Engineer: The target is SCE1, the SUMO-conjugating enzyme of Arabidopsis thaliana. Its site is mostly loops, with a helix alongside, and the binder is a helical miniprotein of 79 residues.

Target sequence: ASGIARGRLAEERKSWRKNHPHGFVAKPETGQDGTVNLMVWHCTIPGKAGTDWEGGFFPLTMHFSEDYPSKPPKCKFPQGFFHPNVYPSGTVCLSILNEDYGWRPAITVKQILVGIQDLLDTPNPADPAQTDGYHLFCQDPVEYKKRVKLQSKQYPALV

Starting binder: SDEESRAMEARMNESQLRQYFEMQVEMLERALRRGREEDALELFRANRPRAERLRERFGREFEYSRRFERLRRFFEERE

Folding the sequences together gives this model.
């Protein structure tokens, strides 16, 4: 099982380095001794142009298990990230990341990251993962918009 | 943040606060049913200050306080 996961992730890394969406970053973690840990990726997801998320560059880690690609990775924004479908832990709730529902082994890292970008501006009201973000999204759209814009400013592009 | 949470609560009437409390309980229960115990624990911790404020106001009146009490015991045993 472990050789399958690492083989697939090595392929995904190669594919990503050849071609990836503008503004996205996805890099496997490197240990202090320089070894590459393909099971953890440090990513950046840009907010989509034309949305309140524009101008934000949001860090996200992907944690792959030895059962990948049979099981999806766990994807985490920073703890406390404001979004209706993100747990306070940072864990993203998205159908393609749910092994019991929408996950398929053919789904790629690129597709996951683009799907999470889309989720930012299109919350799923059927699957709330945090109380305050969901409440504001449903009941106080002016304050919701303000909180999203404030968060986007907290994650500017790095120079 | 806790300040933002208290500001939200101050703008809610009693009916809205009851719905909000029920939503918190349902989110915790859903996360546990999905086997997301670590995420559920962090959700519990994030909501604890509000949950205690709401429990003080609705404690003996509502079944939601009893459901929350069971969840509180469950998570506190894991802390």
């Amino acid at each position: 099982a472990s050789g399958i996961a690492r083989g697939r992730l090595a392929e995904e890394r190669k594919s990503w380095r050849k071609n990836h969406p503008h503004g996205f970053v996805a890099k496997p973690e490197t240990g202090q001794d320089g070894t590459v840990n393909l099971m953890v990726w440090h990513c950046t997801i840009p907010g989509k142009a034309g949305t309140d998320w524009e101008g934000g560059f949001f860090p996200l880690t992907m944690h792959f298990s030895e059962d990948y690609p049979s099981k999806p990775p766990k994807c985490k924004f920073p703890q406390g990230f404001f979004h209706p479908n993100v747990y306070p832990s940072g864990t993203v709730c998205l159908s393609i990341l749910n092994e019991d529902y929408g996950w398929r082994p053919a789904i790629t890292v690129k597709q996951i990251l683009v799907g999470i970008q889309d989720l930012l501006d299109t919350p799923n009201p059927a699957d709330p993962a945090q109380t305050d973000g969901y409440h504001l999204f449903c009941q106080d759209p002016v304050e919701y918009k303000k909180r999203v814009k404030l968060q986007s400013k907290q994650y500017p592009a790095l120079v | 943040s806790d300040e933002e949470s208290r500001a939200m609560e101050a703008r809610m009437n009693e009916s809205q606060l009851r719905q909000y409390f029920e939503m918190q309980v349902e989110m915790l229960e859903r996360a546990l049913r999905r086997g997301r115990e670590e995420d559920a624990l962090e959700l519990f911790r994030a909501n604890r200050p509000r949950a205690e404020r709401l429990r003080e106001r609705f404690g003996r009146e509502f079944e939601y306080s009893r459901r929350f009490e069971r969840l509180r015991r469950f998570f506190e045993e894991r802390e």

Analyst: All structures and binding outcomes here are computed by a model rather than measured. Binder helix 3 lies against target K74 and the loop from Y87 to T91. Helix 2 follows the target from D127 to H135, and helix 1 meets the target helix around D132. Each variant is compared with its parent, the best design so far.

Engineer: Is S to Y at position 5 likely to reinforce the interaction?

Analyst: No, it is predicted to undermine it severely. S5, in helix 1, hydrogen bonds to target D132. With tyrosine no reliable pose emerges, perhaps because the ring cannot fit where the small serine sits.

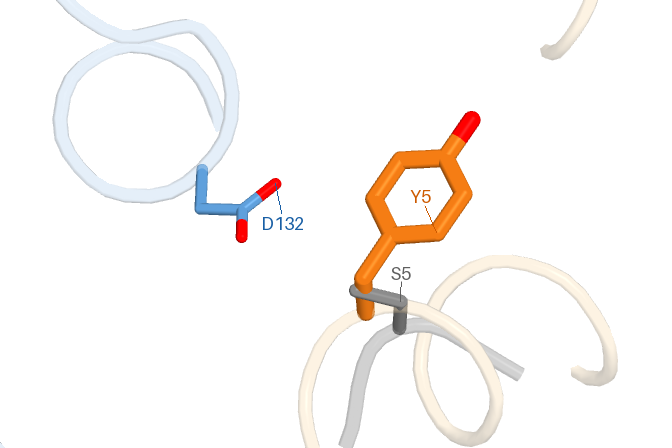
S to Y at position 5 near target D132, with the old side chain gray, the new one orange and target residues blue. Each close-up shows one of several predicted models, with close polar atoms joined by dashes; the description keeps to bonds found in a majority of the models.

Engineer: Does R to F at position 36 weaken or strengthen binding?

Analyst: It greatly weakens predicted binding. This loop arginine rests on target Y87. Phenylalanine also reaches target K74 and T91, but the binder shifts, and its M8 and M12 leave target H135. The local packing seems to come at the expense of the overall fit.

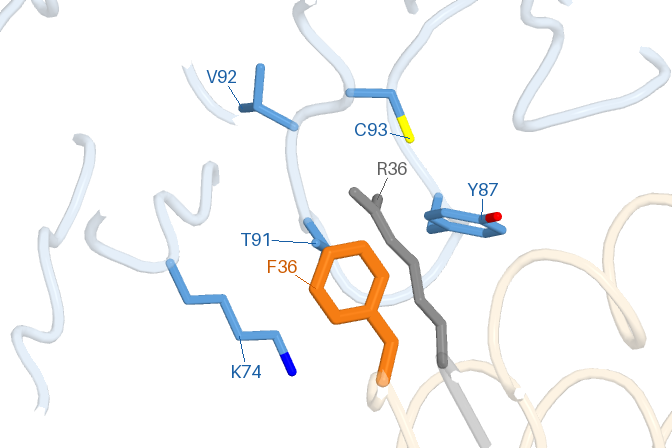
R to F at position 36, with target K74, Y87 and T91.

Engineer: Say we put in R to N at position 50. Gain, loss or no real change?

Analyst: Probably a loss, by the prediction. R50, in helix 3, forms a salt bridge with target D132. The shorter, neutral asparagine keeps no lasting contact, and binder L43 leaves target Y87.

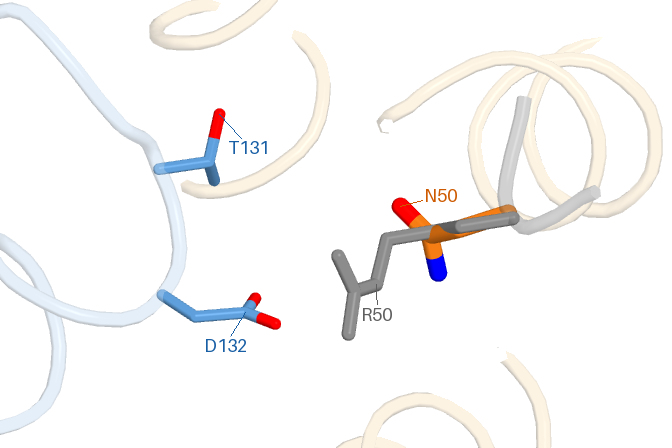
R to N at position 50, with target T131 and D132.

Engineer: True or false: with E to T at position 42, the variant binds less tightly than the parent.

Analyst: False; it is predicted to bind more tightly and becomes the parent. This helix 3 position still touches target S89, but trades a hydrogen bond to target Q79 for one to the S89 backbone. A short hydroxyl side chain appears to suit that loop. Binder Y20 also gains a hydrogen bond to target T131.

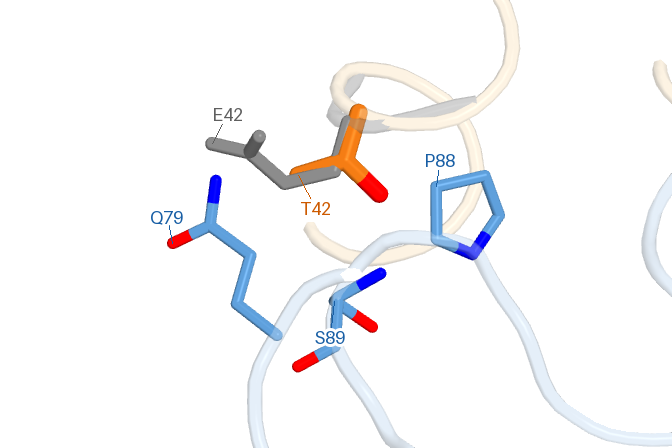
E to T at position 42, with target Q79, P88 and S89.

Engineer: Would M to N at position 27 reinforce the interaction?

Analyst: No, the model has it badly undermined. M27, in helix 2, lies along target P128, A129, Q130 and T131, while asparagine touches only P128. It is probably too short and polar to cover that stretch.

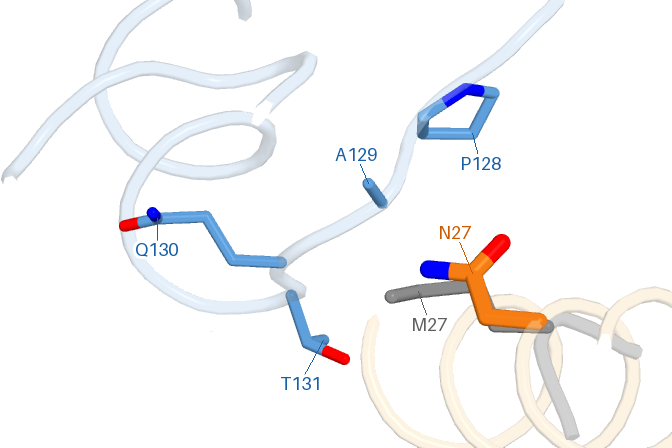
M to N at position 27, with target P128 through T131.

Engineer: Do Y to V at position 20, P to N at position 49 and R to M at position 50 together weaken or strengthen binding?

Analyst: They sharply weaken predicted binding, leaving no dependable pose. In the parent, Y20 of helix 2 hydrogen bonds to target T131 and D132, and R50 pairs with D132. Valine and methionine side chains can do neither. Binder P49 has no stable target contact, but the blame cannot be apportioned.

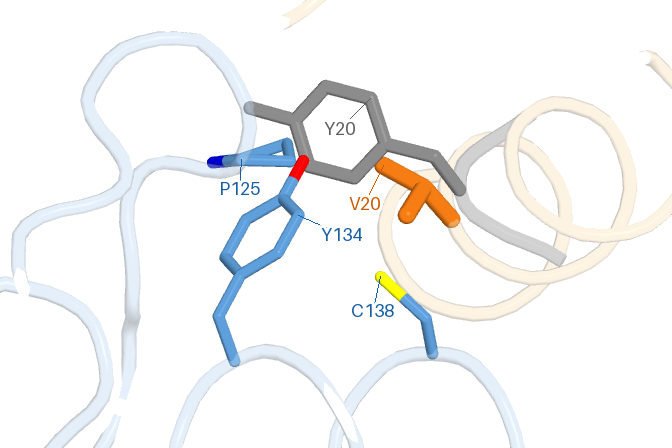
Y to V at position 20, with the old binder overlaid on the new pose and target P125, Y134 and C138 drawn.

Engineer: Suppose we make R to F at position 30. Gain, loss or no real change?

Analyst: A large predicted loss. R30, in helix 2, forms a salt bridge with target D127. An uncharged ring cannot replace that pairing, which may be why the binder finds no convincing placement.

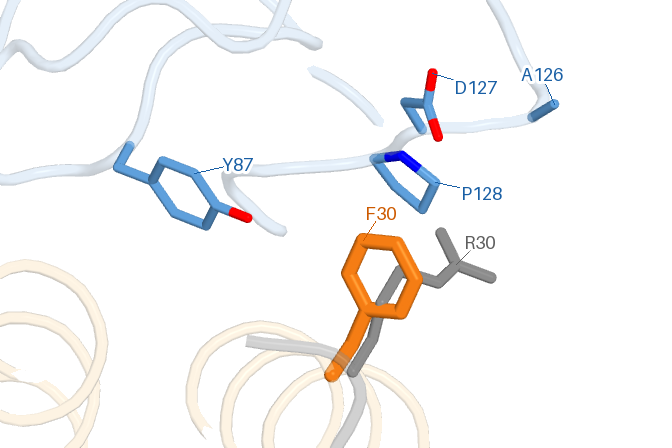
R to F at position 30, with target Y87, D127 and P128.

Engineer: True or false: T to S at position 42 loosens binding.

Analyst: False; computed binding is roughly equal, and the parent keeps threonine. Serine preserves the hydrogen bond to the target S89 backbone and also touches target P88, suggesting that the hydroxyl matters more than threonine's methyl group.

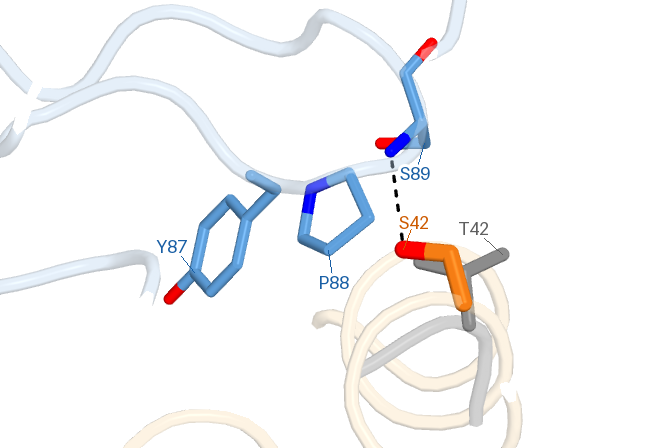
T to S at position 42, with target Y87, P88 and S89.

Engineer: Is T to I at position 42 likely to reinforce the interaction?

Analyst: No, it is expected to undermine it heavily. Isoleucine contacts target Q79, P88 and S89, but has no hydroxyl for the backbone hydrogen bond, and binder M8 and M12 lose target H135. Added nonpolar bulk looks a poor substitute for that bond.

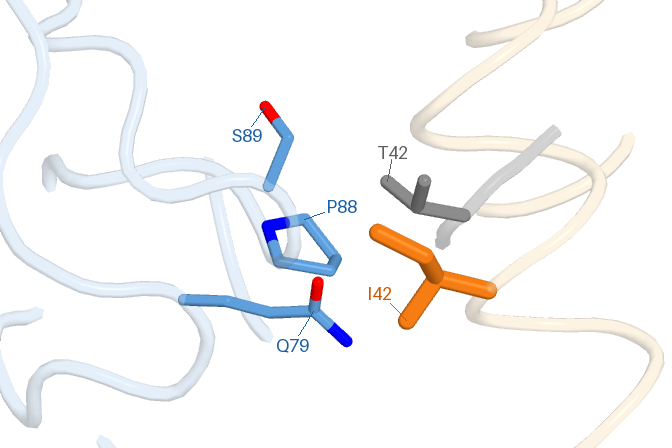
T to I at position 42, with target Q79, P88 and S89.

Engineer: Does R to I at position 30 weaken or strengthen binding?

Analyst: It weakens modelled binding greatly, with no trustworthy pose. Short, branched and neutral, isoleucine presumably lacks both the reach and the charge to engage target D127.

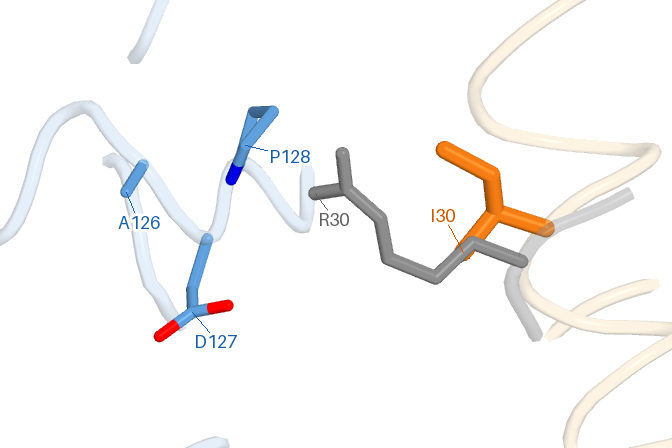
R to I at position 30, with target A126, D127 and P128.

Engineer: Say we introduce D to Y at position 39. Gain, loss or no real change?

Analyst: A large computed loss. D39, in helix 3, forms a salt bridge with target K74, hydrogen bonds to target S89 and T91, and sits against target Y87. With tyrosine the placement is uncertain, plausibly because a bulky neutral ring cannot serve the carboxylate's partners.

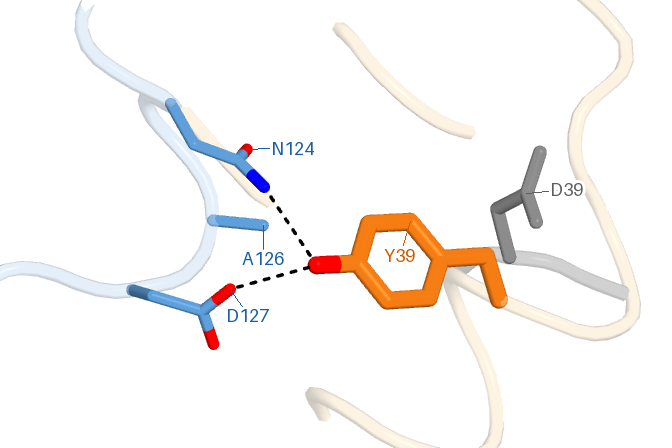
D to Y at position 39, with the old binder overlaid on the new pose and target N124, A126 and D127 drawn.

Engineer: True or false: R to M at position 30 gives looser binding than the parent.

Analyst: True, in the prediction. Methionine leans on target P128 but gives up the salt bridge to target D127. Its flexible chain may mimic arginine's stem, which would explain why it costs less than phenylalanine or isoleucine.

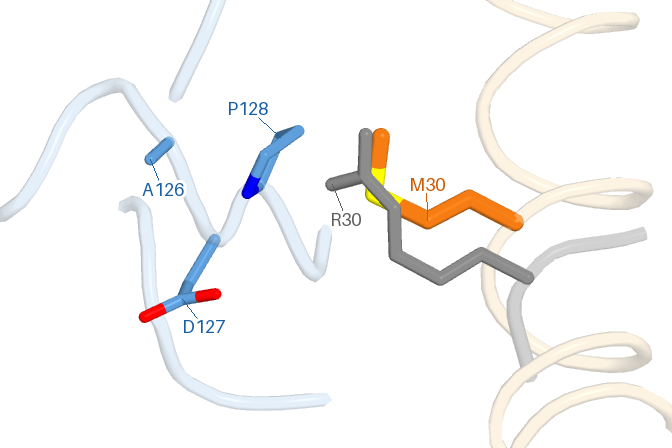
R to M at position 30, with target A126, D127 and P128.

Engineer: Should A to G at position 10 reinforce the interaction?

Analyst: No, it is predicted to undermine it slightly. Neither residue holds a target contact, so direct contacts don't explain this. Glycine may loosen helix 1, where binder M8 loses touch with target D132.

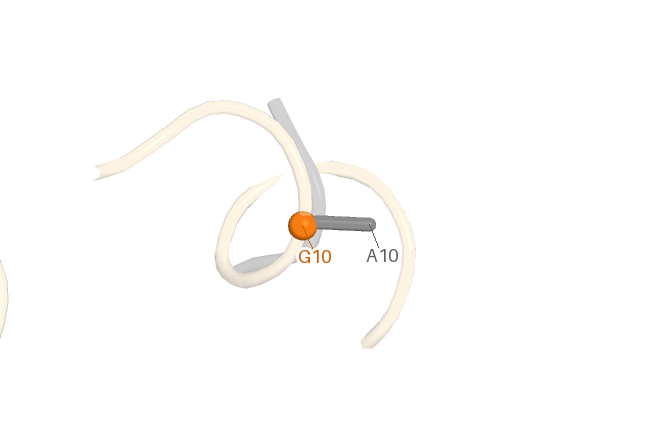
A to G at position 10, with no target residue near enough to draw.

Engineer: Take Y to L at position 20, T to S at position 42 and N to D at position 47. Weaker or stronger?

Analyst: Stronger, the model predicts, and all three carry forward. L20 only grazes target T131 and H135, without tyrosine's hydrogen bonds. S42 keeps the bond to the target S89 backbone. D47, in helix 3, retains asparagine's hydrogen bond to target T131 but brings a like charge near target D132. These contacts don't explain the gain. Serine alone makes little difference, and neither other replacement is isolated.

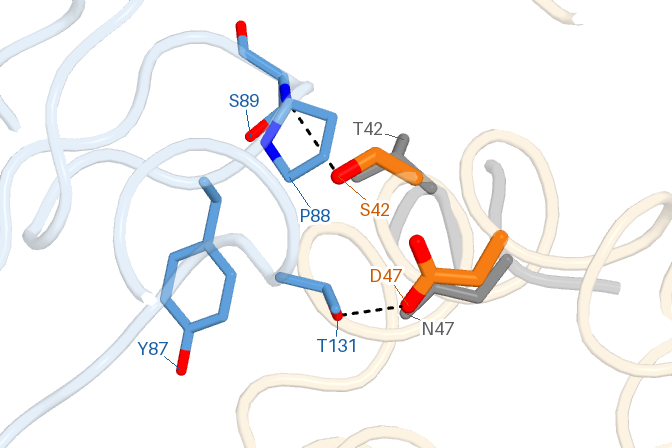
T to S at position 42 and N to D at position 47, with target P88, S89 and T131.

Engineer: Suppose we add R to Q at position 50. Gain, loss or no real change?

Analyst: A slight predicted gain, making this the parent. Glutamine gives up the salt bridge to target D132 and merely brushes target T131, but binder Q24 gains a hydrogen bond to T131 and binder L43 regains target Y87. Those adjustments may compensate. The contrast with asparagine could reflect either length or the changed parent.

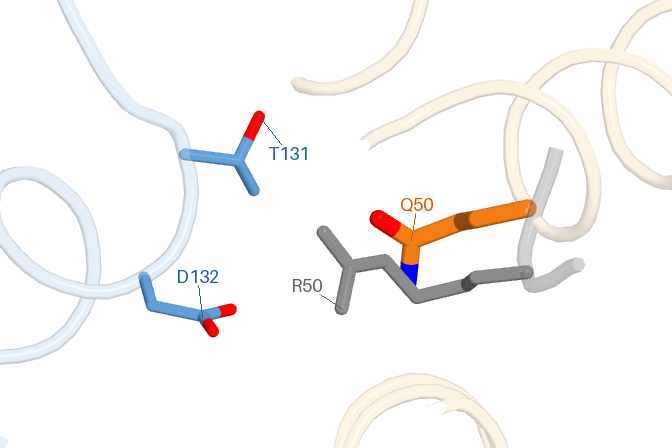
R to Q at position 50, with target T131 and D132.

Engineer: True or false: combining M to S at position 8, L to Y at position 20 and D to F at position 39 loosens binding.

Analyst: True; predicted binding is far weaker and the pose unresolved. The variant restores tyrosine but removes the helix 1 methionine lying on target H135 and the carboxylate serving target K74, S89 and T91. Losing D39 is a reasonable suspect, though the effects aren't separated.

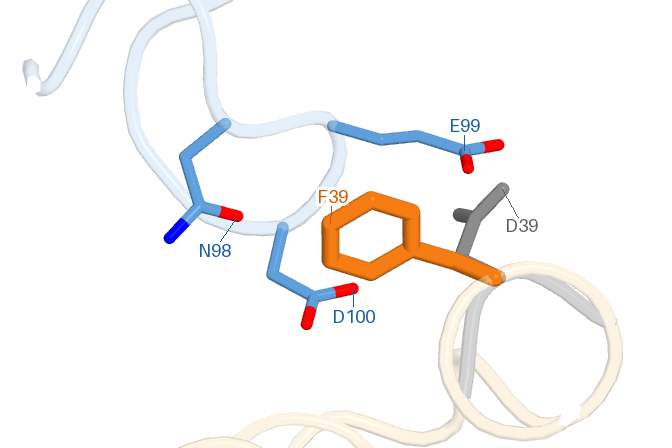
D to F at position 39, with the old binder overlaid on the new pose and target N98, E99 and D100 drawn.

Engineer: Is M to L at position 27 likely to reinforce the interaction?

Analyst: No, the modelled interaction suffers. Leucine keeps target P128 but loses A129 and Q130 beside it. Since asparagine also falls short, methionine's long, unbranched shape seems to matter beyond its hydrophobicity.

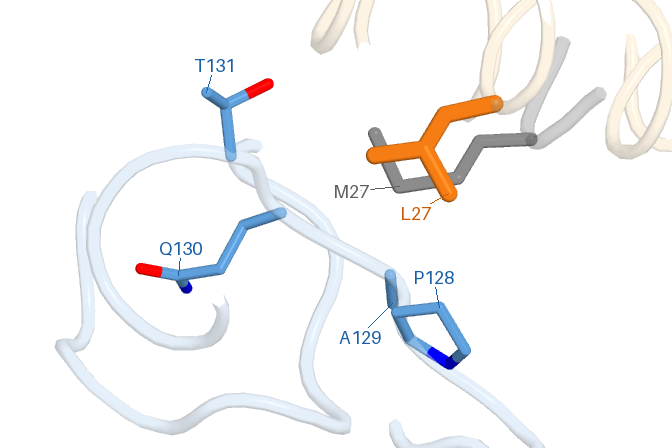
M to L at position 27, with target P128 through T131.

Engineer: Do R to Y at position 34, R to L at position 36 and S to Y at position 42 weaken or strengthen binding?

Analyst: Together they weaken predicted binding. Position 34, in helix 2, exchanges a salt bridge with target D127 for glancing contacts. L36 settles on target Y87, which the parent's arginine only skims. Y42 contacts target Q79, P88 and S89 without the backbone hydrogen bond. Either lost polar link could contribute.

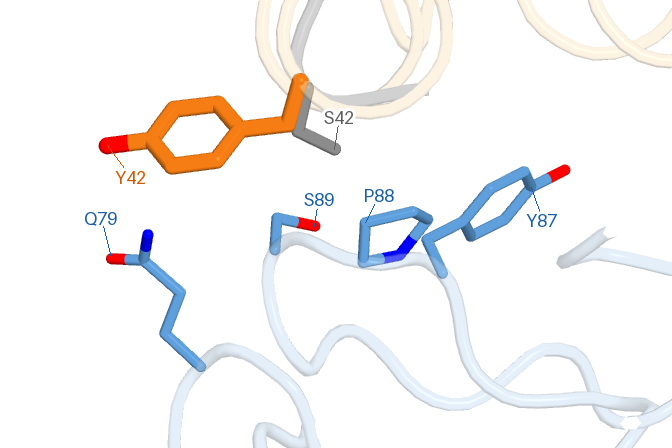
S to Y at position 42, with target Q79, P88 and S89.

Engineer: Say we put D to Y at position 39 into this parent. Gain, loss or no real change?

Analyst: A large predicted loss, again without a credible pose. D39 still links target K74, S89 and T91 in this parent, and the replacements elsewhere apparently cannot cover for it.

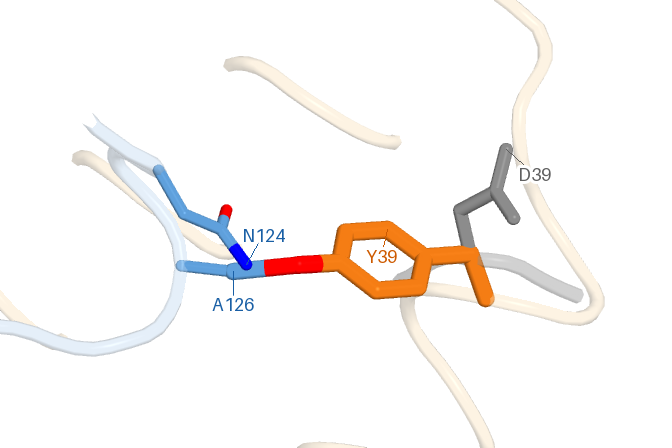
D to Y at position 39, with the old binder overlaid on the new pose and target N124 and A126 drawn.

Engineer: Which design comes out best?

Analyst: The one with Y to L at position 20, E to S at position 42, N to D at position 47 and R to Q at position 50. It has a confidently modelled interface and far better predicted binding than the start.

Its sequence: SDEESRAMEARMNESQLRQLFEMQVEMLERALRRGREEDALSLFRADRPQAERLRERFGREFEYSRRFERLRRFFEERE

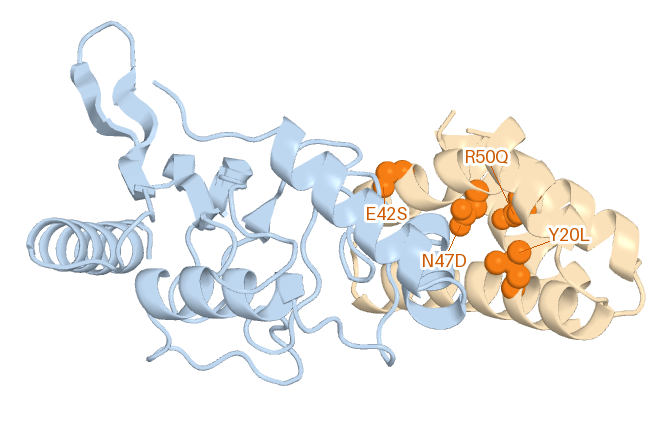
The final complex, with the target pale blue, the binder pale orange and side chains that differ from the start as orange spheres.

Engineer: So what does this target want from a binder?

Analyst: On helix 3, the predictions favor aspartate at position 39 for target K74, S89 and T91, and serine or threonine at position 42 for the S89 backbone. On helix 2, they favor methionine at position 27 along target P128 to Q130, and arginine at position 30, perhaps also 34, for target D127.

Less directly supported are binder M8 and M12 on target H135, binder A31, L43 and A46 over target Y87 and P88, and hydrogen bonds from binder Q24 and D47 to target T131. With L20 and D47 present, position 50 can do without its salt bridge.

The predictions argue against the aromatic replacements at binder positions 5, 30, 36 and 39, isoleucine at 30 or 42, and shorter side chains at 27. Above all, they discourage trading the polar anchors at 30, 39 and 42 for nonpolar bulk.